The target is TusC, a sulfurtransferase complex subunit from Cellvibrionaceae.

Target sequence: MRRQLLFINRHSPYGESVARDALDAVMTAAAYDQHISLLFLDDGVFQLLVGQAPGSIAQKSLGASLPALPLYEVEDIYVHLGSLQARGLSPEDLILESVTLLDDAAVQALRARQDHILSF

Starting minibinder: GPIPPPTRTLTVTLKPGFRLVITFILTDDDDDDDDDDRREIEVDIKAPDDEDAETEIRYPGNAKIVLRLDN

Modelled complex:
Amino acid sequence: MRRQLLFINRHSPYGESVARDALDAVMTAAAYDQHISLLFLDDGVFQLLVGQAPGSIAQKSLGASLPALPLYEVEDIYVHLGSLQARGLSPEDLILESVTLLDDAAVQALRARQDHILSF
Amino acid sequence: GPIPPPTRTLTVTLKPGFRLVITFILTDDDDDDDDDDRREIEVDIKAPDDEDAETEIRYPGNAKIVLRLDN
Repeated sequence: MRRQLLFINRHSPYGESVARDALDAVMTAAAYDQHISLLFLDDGVFQLLVGQAPGSIAQKSLGASLPALPLYEVEDIYVHLGSLQARGLSPEDLILESVTLLDDAAVQALRARQDHILSF
Repeated sequence: GPIPPPTRTLTVTLKPGFRLVITFILTDDDDDDDDDDRREIEVDIKAPDDEDAETEIRYPGNAKIVLRLDN
């Protein structure tokens, strides 16, 4: 049976590798033919910035892997609008063009329709 | 010099009555006995029937995470 899984990325790519761990988990779940939704909120929105100045190999591999997500059938990619606004960012700053912006109510609705939620 | 791997946190939320099994695979430098080199820590999470379960799991930063969905 195909499960509805939500992965939430909350951490900046700078100074820690938690963002990479989350992406590895997403790729593993996608290999088992599950329905994957990916949500960036809080400092996780920094993972999506165009023109990042990577300070580590983990940051460089994020920049290569995130645009490849549709090739693995991970196409339901969401960004919390409030998180962008609180950080002075706009959708044009993001490296992905096919993301869906969610307000607070839409985030709660997304969470409510998932079978499992994994937050990194 | 050697630096211990950082501890990382995964928060898991399950809907009422749902179950999830997460396997953490730890690597080992011992090459003499391959059956013992792969250490797995299995975390089995089940939500109660009437509320969400929210569990915080701490794991070492050098562990590989494998999600396995049970029936």

All structures and binding outcomes here are computed predictions, not laboratory measurements.

## Candidate 1

Q: The starting binder has no reliably modelled position on TusC. What happens on changing its first-strand leucine 10 to valine?

A: The result is a predicted gain, and this becomes the parent sequence. Val10 rests against target Leu118 and Phe120. Valine favors strands and may fit this hydrophobic surface more neatly.

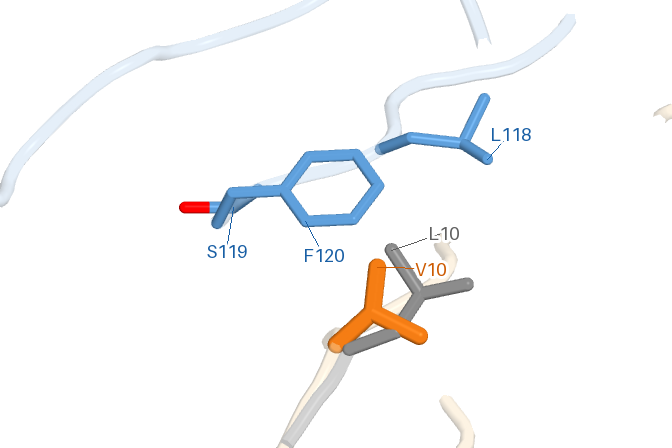
Leucine 10 (gray) to valine (orange), with target Leu118, Ser119 and Phe120 (blue). In every panel, a dashed line is a polar contact in that particular model; the text counts only contacts that most of the models share.

## Candidate 2

Q: Binder Arg8 forms a salt bridge with target Asp21, which binder Tyr59 also hydrogen-bonds. Binder Thr11 and Lys15 make backbone hydrogen bonds with target Ser119 and Asp115, respectively. What follows from arginine 8 to serine, threonine 11 to isoleucine, lysine 15 to glutamate and tyrosine 59 to phenylalanine?

A: A large predicted loss follows, leaving no dependable binding position. Removing the tyrosine hydroxyl, or bringing negative charge near target Asp115, could contribute.

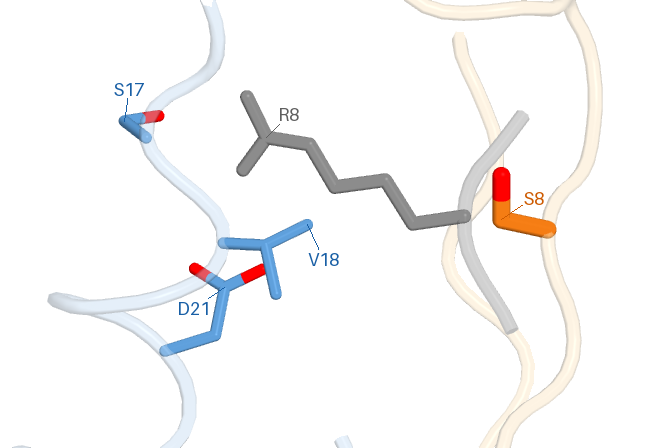
Arginine 8 to serine, overlaid on the parent's pose near target Val18 and Asp21.

## Candidate 3

Q: Binder Arg8 touches target Val18 and Asp21, Thr13 pairs with target Ile117's backbone, and loop residue Phe18 meets target Arg3, Asp115 and His116. How do arginine 8 to asparagine, threonine 13 to glutamate and phenylalanine 18 to leucine fare?

A: They bring a large predicted loss. Docking becomes uncertain, and this candidate alone cannot reveal why.

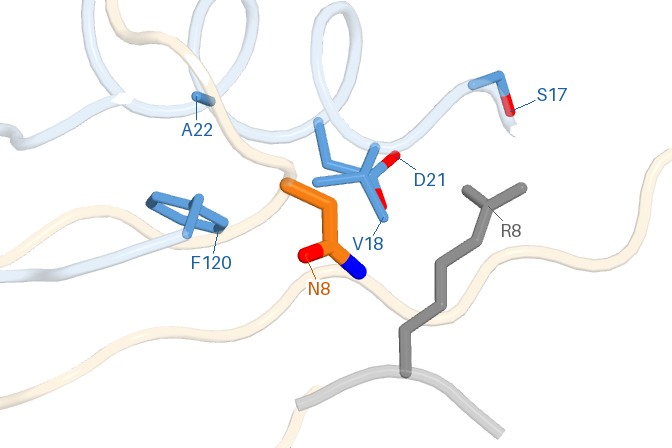
Arginine 8 to asparagine, overlaid on the parent's pose near target Ser17, Val18 and Asp21.

## Candidate 4

Q: Binder loop residue Leu20 contacts target Leu118. On the fifth strand, Lys64 grazes target Asp24 and Val66 meets target Thr28. What about leucine 20 to alanine, lysine 64 to glutamine and valine 66 to isoleucine?

A: The predicted loss is large, with no convincing complex. Alanine may leave too little hydrophobic bulk at 20, though its effect is not isolated.

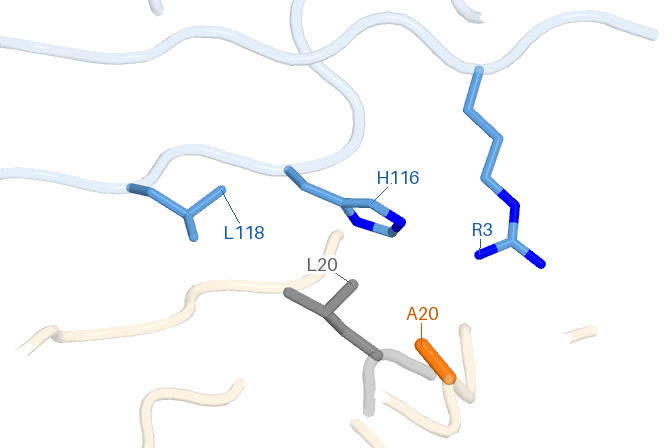
Leucine 20 to alanine, superposed on the parent near target Arg3, His116 and Leu118.

## Candidate 5

Q: Binder Val12 touches target Leu118, Lys15 meets target Gln114 and Asp115, Tyr59 bonds to target Asp21, and Leu67 contacts target Phe7, Ala25, Thr28 and Leu118. What comes of valine 12 to tryptophan, lysine 15 to methionine, tyrosine 59 to isoleucine and leucine 67 to valine?

A: The binder suffers a large predicted loss and cannot be placed reliably. Tryptophan might crowd the strand, while isoleucine lacks tyrosine's hydrogen-bonding group.

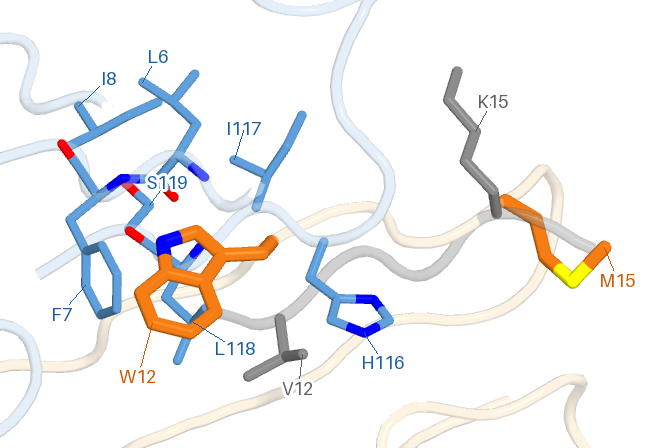
Valine 12 to tryptophan and lysine 15 to methionine, superposed on the parent near target His116 and Leu118.

## Candidate 6

Q: Binder Arg8 pairs with target Asp21, Thr13 with target Ile117, and Ile65 touches target Ala25 and Phe120. Binder Asp35 has no lasting contact. What about arginine 8 to asparagine, threonine 13 to glutamate, aspartate 35 to glutamate and isoleucine 65 to valine?

A: With a predicted gain, all four enter the parent sequence. Asn8 hydrogen-bonds target Ser17 and Asp21, Glu13 adds a salt bridge to target Arg111, and Val65 meets target Asp21 and Phe120. Binder Gly61's backbone also reaches target Ser17. These polar links plausibly help. Candidate 3 shares the first two replacements, so its Leu18 may be harmful, or the other replacements here may compensate.

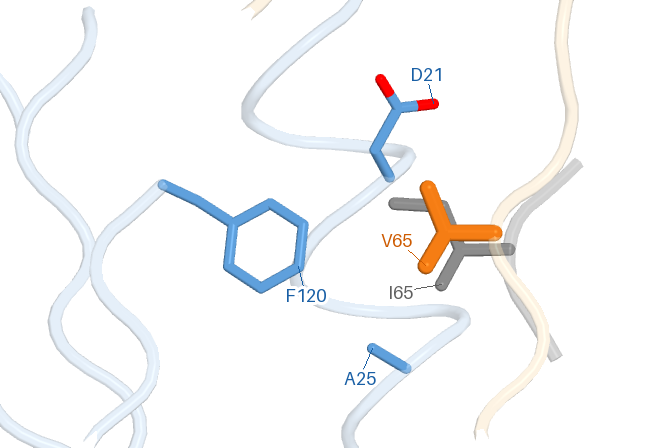
Isoleucine 65 to valine, with target Asp21, Ala25 and Phe120.

## Candidate 7

Q: Binder Val12 and Leu14 lie against target Leu118 and His116, respectively, while Lys64 brushes target Asp24. How do valine 12 to asparagine, leucine 14 to tyrosine and lysine 64 to arginine perform?

A: A large predicted loss leaves the placement unresolved. Polar asparagine probably suits target Leu118 poorly, and tyrosine may be too bulky.

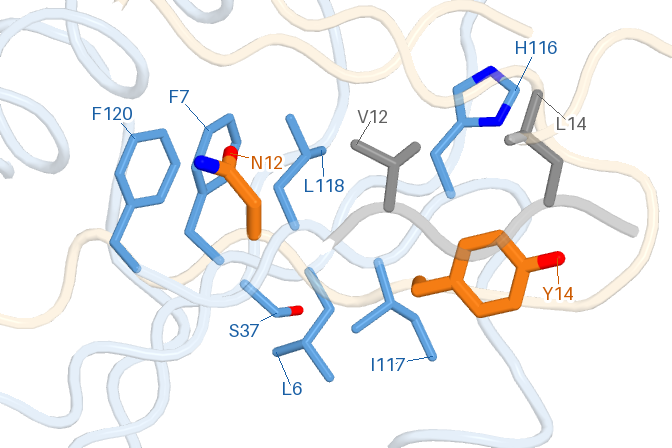
Leucine 14 to tyrosine and valine 12 to asparagine, superposed on the parent near target His116 and Leu118.

## Candidate 8

Q: Binder Asn8 and Gly61 bond to target Ser17, Glu13 to target Arg111, and Lys15 to target Asp115. What results from asparagine 8 to methionine, glutamate 13 to phenylalanine, lysine 15 to tyrosine and glycine 61 to glutamate?

A: This is a large predicted loss, without a trustworthy complex. Methionine cannot reproduce asparagine's hydrogen bonds, and the loop at 61 may need glycine's flexibility.

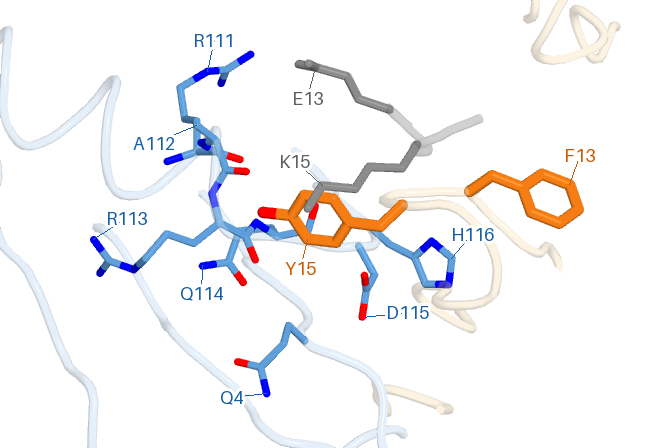
Lysine 15 to tyrosine and glutamate 13 to phenylalanine, superposed on the parent near target Arg111 and Asp115.

## Candidate 9

Q: Binder Asn8, Glu13 and Gly61 hold those same contacts, while fourth-strand Thr55 has no consistent target partner. What about asparagine 8 to glycine, glutamate 13 to serine, threonine 55 to valine and glycine 61 to phenylalanine?

A: They cause a large predicted loss and uncertain docking, perhaps because both links to target Ser17 are disturbed.

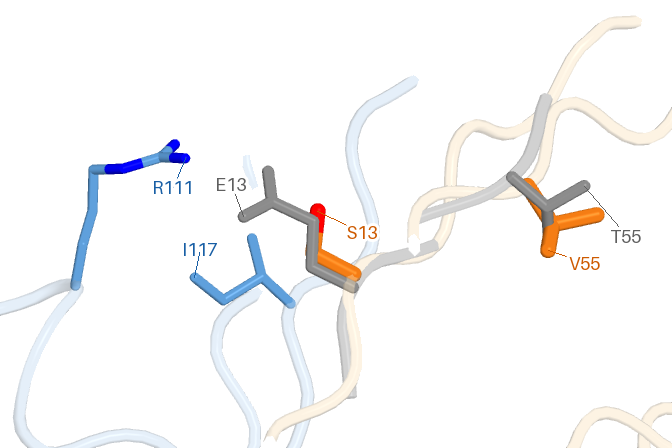
Glutamate 13 to serine and threonine 55 to valine, with target Arg111 and Ile117.

## Candidate 10

Q: Binder Glu13 pairs with target Arg111, Lys15 meets target Gln114 and Asp115, Phe18 spans target Arg3, Asp115 and His116, and Arg19 skims that histidine. What follows from glutamate 13 to aspartate, lysine 15 to arginine, phenylalanine 18 to lysine and arginine 19 to glutamine?

A: Predicted binding is essentially unchanged, so the parent sequence stays. Asp13 keeps the salt bridge, and Arg15 and Gln19 keep their predecessors' contacts. Lys18 touches only target His116, and binder Val10 leaves target Leu118. Preserved charges and backbone bonds at 13 and 15 may explain the tolerance.

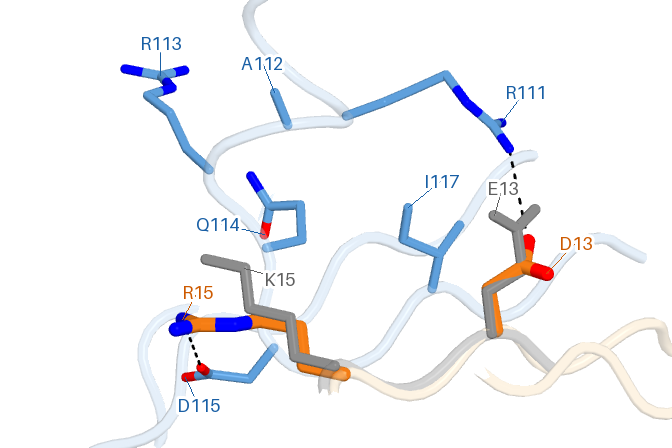
Lysine 15 to arginine and glutamate 13 to aspartate, with target Arg111, Gln114 and Asp115.

## Candidate 11

Q: Binder Leu14, Leu20, Val65 and Leu67 cover a target surface including His116, Leu118, Phe120 and Phe7, respectively. How do leucine 14 to isoleucine, leucine 20 to glutamate, valine 65 to alanine and leucine 67 to glutamine fare?

A: The predicted loss is large, and no clear binding position remains. Burying charged or polar groups against hydrophobic residues is likely costly.

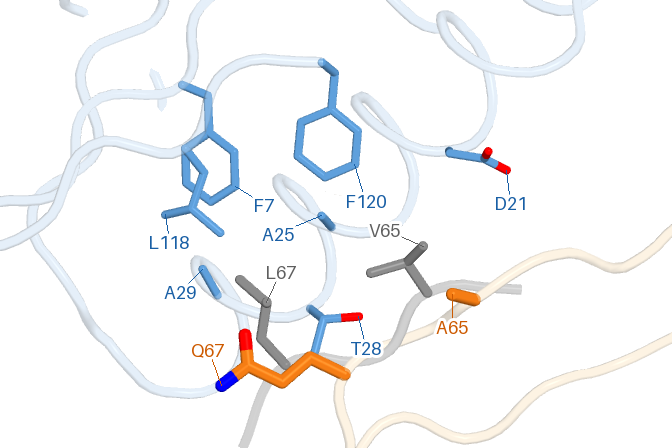
Leucine 67 to glutamine and valine 65 to alanine, superposed on the parent near target Phe7, Ala25 and Phe120.

## Candidate 12

Q: Binder Val12 touches target Leu118, Gly61 bonds to target Ser17, and Leu67 meets target Phe7, Ala25 and Leu118. What about valine 12 to methionine, glycine 61 to methionine and leucine 67 to isoleucine?

A: A large predicted loss results, with docking in doubt. All three new residues are hydrophobic, suggesting that shape or backbone freedom matters too.

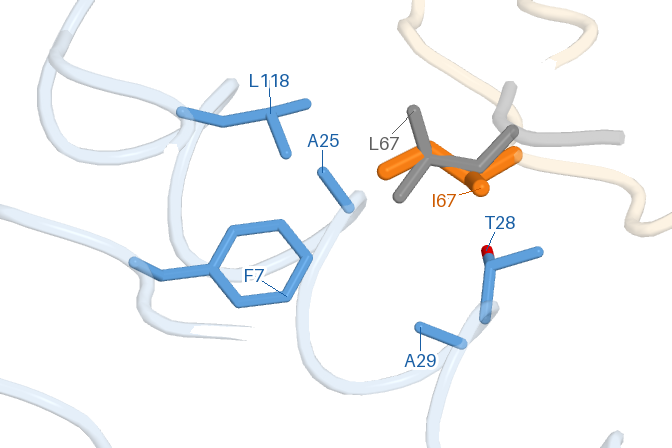
Leucine 67 to isoleucine, with target Phe7, Ala25 and Leu118.

## Candidate 13

Q: Binder Leu14 and Phe18 share target His116, Gly61 bonds to target Ser17, and second-strand Thr27 lacks a stable target contact. What comes of leucine 14 to threonine, phenylalanine 18 to leucine, threonine 27 to proline and glycine 61 to alanine?

A: Together they give a large predicted loss and no settled placement. Proline may disrupt its strand, and Leu18 again accompanies a loss, but neither is isolated.

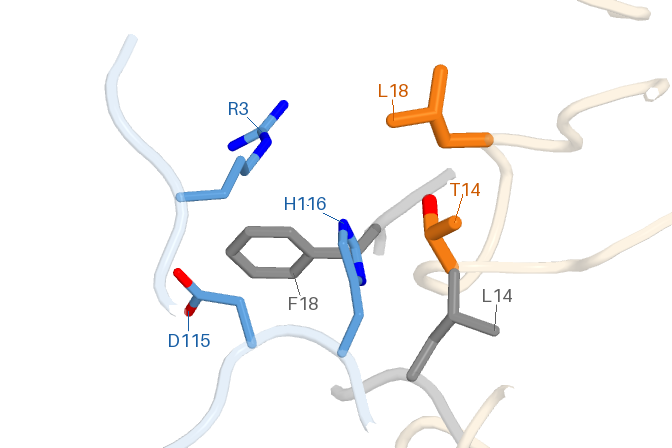
Phenylalanine 18 to leucine and leucine 14 to threonine, superposed on the parent near target Arg3 and His116.

## Candidate 14

Q: Binder Asn8 bonds to target Ser17 and Asp21, Phe18 meets target Arg3, Asp115 and His116, and Leu20 touches target Leu118. What happens with asparagine 8 to tyrosine, phenylalanine 18 to tyrosine and leucine 20 to tyrosine?

A: The outcome is a large predicted loss, with no credible docking. A ring may crowd position 8, or the hydroxyls may lack partners.

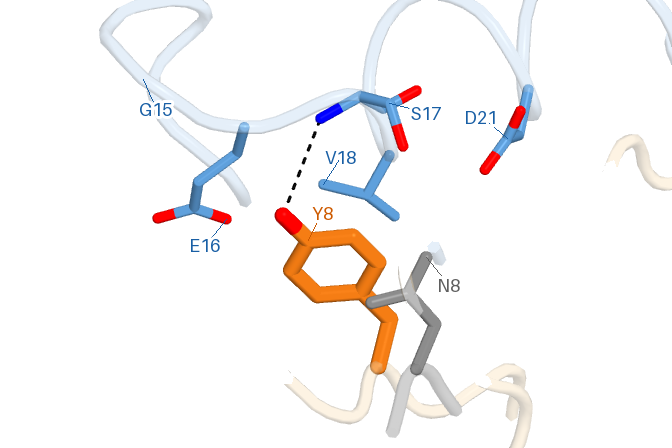
Asparagine 8 to tyrosine, with target Ser17, Val18 and Asp21.

## Candidate 15

Q: Binder Glu13 engages target Arg111 and Ile117, while Phe18 and Leu20 hold the contacts just described. What about glutamate 13 to lysine, phenylalanine 18 to proline and leucine 20 to phenylalanine?

A: A large predicted gain makes this the parent sequence. Phe20 nestles against target Arg3, Leu5, Gln34 and His116, and Pro18 touches target Arg3, bonding to it through the binder's backbone. Binder Lys15 adds hydrogen bonds to target Gln114 and His116, and Ile22 now meets target Leu118.

Lys13 keeps its backbone pairing but loses the salt bridge, which therefore seems dispensable. Binder Asn8, Val10 and Val65 also release target Asp21, Leu118 and Phe120, respectively. Broader aromatic packing and a proline-stiffened loop may outweigh these costs, though no single replacement can take the credit.

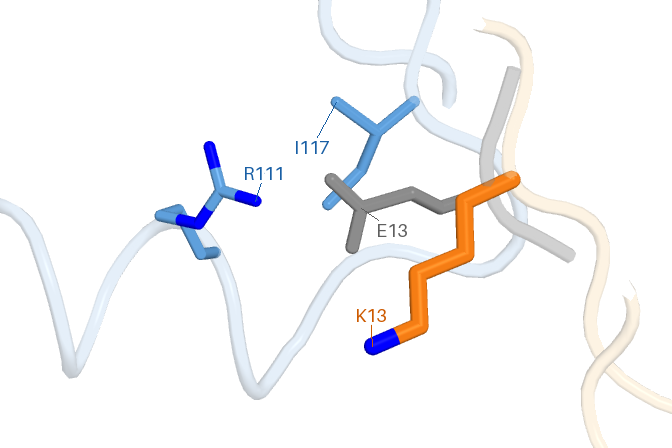
Glutamate 13 to lysine, with target Arg111 and Ile117.

## Candidate 16

Q: Binder Lys15 bonds to target Ala112 and Gln114 through His116, Phe20 sits by target Leu5, and fifth-strand Leu69 touches target Ala29 and Tyr32. How do lysine 15 to tyrosine, phenylalanine 20 to glutamine and leucine 69 to tryptophan perform?

A: They produce a large predicted loss and an ill-defined complex. Removing lysine's amine and phenylalanine's ring probably loosens the loop, while tryptophan may crowd the target helix.

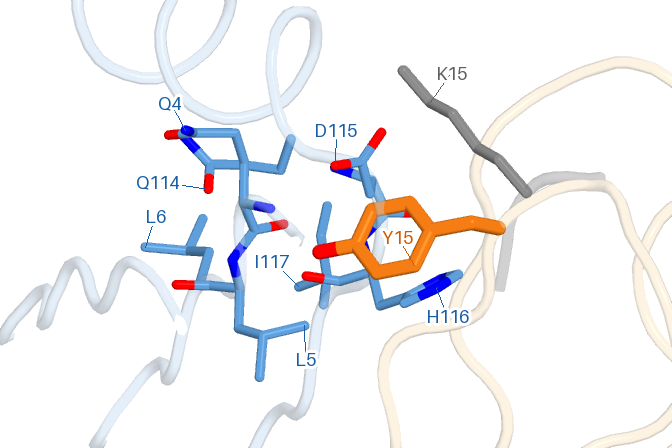
Lysine 15 to tyrosine, superposed on the parent near target Gln114, Asp115 and His116.

## What the predictions favor

Candidate 15 is best overall, a large predicted gain over the start with a confidently modelled interface. It carries Asn8, Val10, Lys13, Pro18, Phe20, Glu35 and Val65.

Final sequence: GPIPPPTNTVTVKLKPGPRFVITFILTDDDDDDDEDDRREIEVDIKAPDDEDAETEIRYPGNAKVVLRLDN

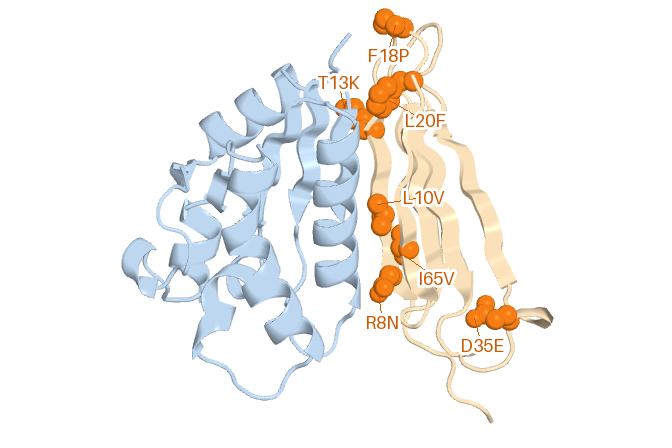
The final complex, with the target pale blue, the binder pale orange and side chains differing from the start as orange spheres.

The predictions favor a binder whose backbone at 11, 13 and 15 pairs with target Ser119, Ile117 and Asp115. Either charge can serve at 13, while lysine or arginine suits 15. Binder Val10, Val12, Ile22 and Phe24 provide hydrophobic cover for target Leu118 and Phe120. Leu14 meets target His116, and Pro18 with aromatic Phe20 fits around target Arg3.

Along the target helix, the models favor hydrogen bonds from binder Asn8 and Gly61 to target Ser17, and from binder Tyr59 to target Asp21, alongside aliphatic residues at 65, 67 and 69.

They disfavor combinations with small or polar residues at 20, bulky or polar ones at 12, leucine at 18, or replacement of Leu14, Tyr59, Gly61 or Leu67. Only valine at 10 is tested alone, so the other preferences remain inferences.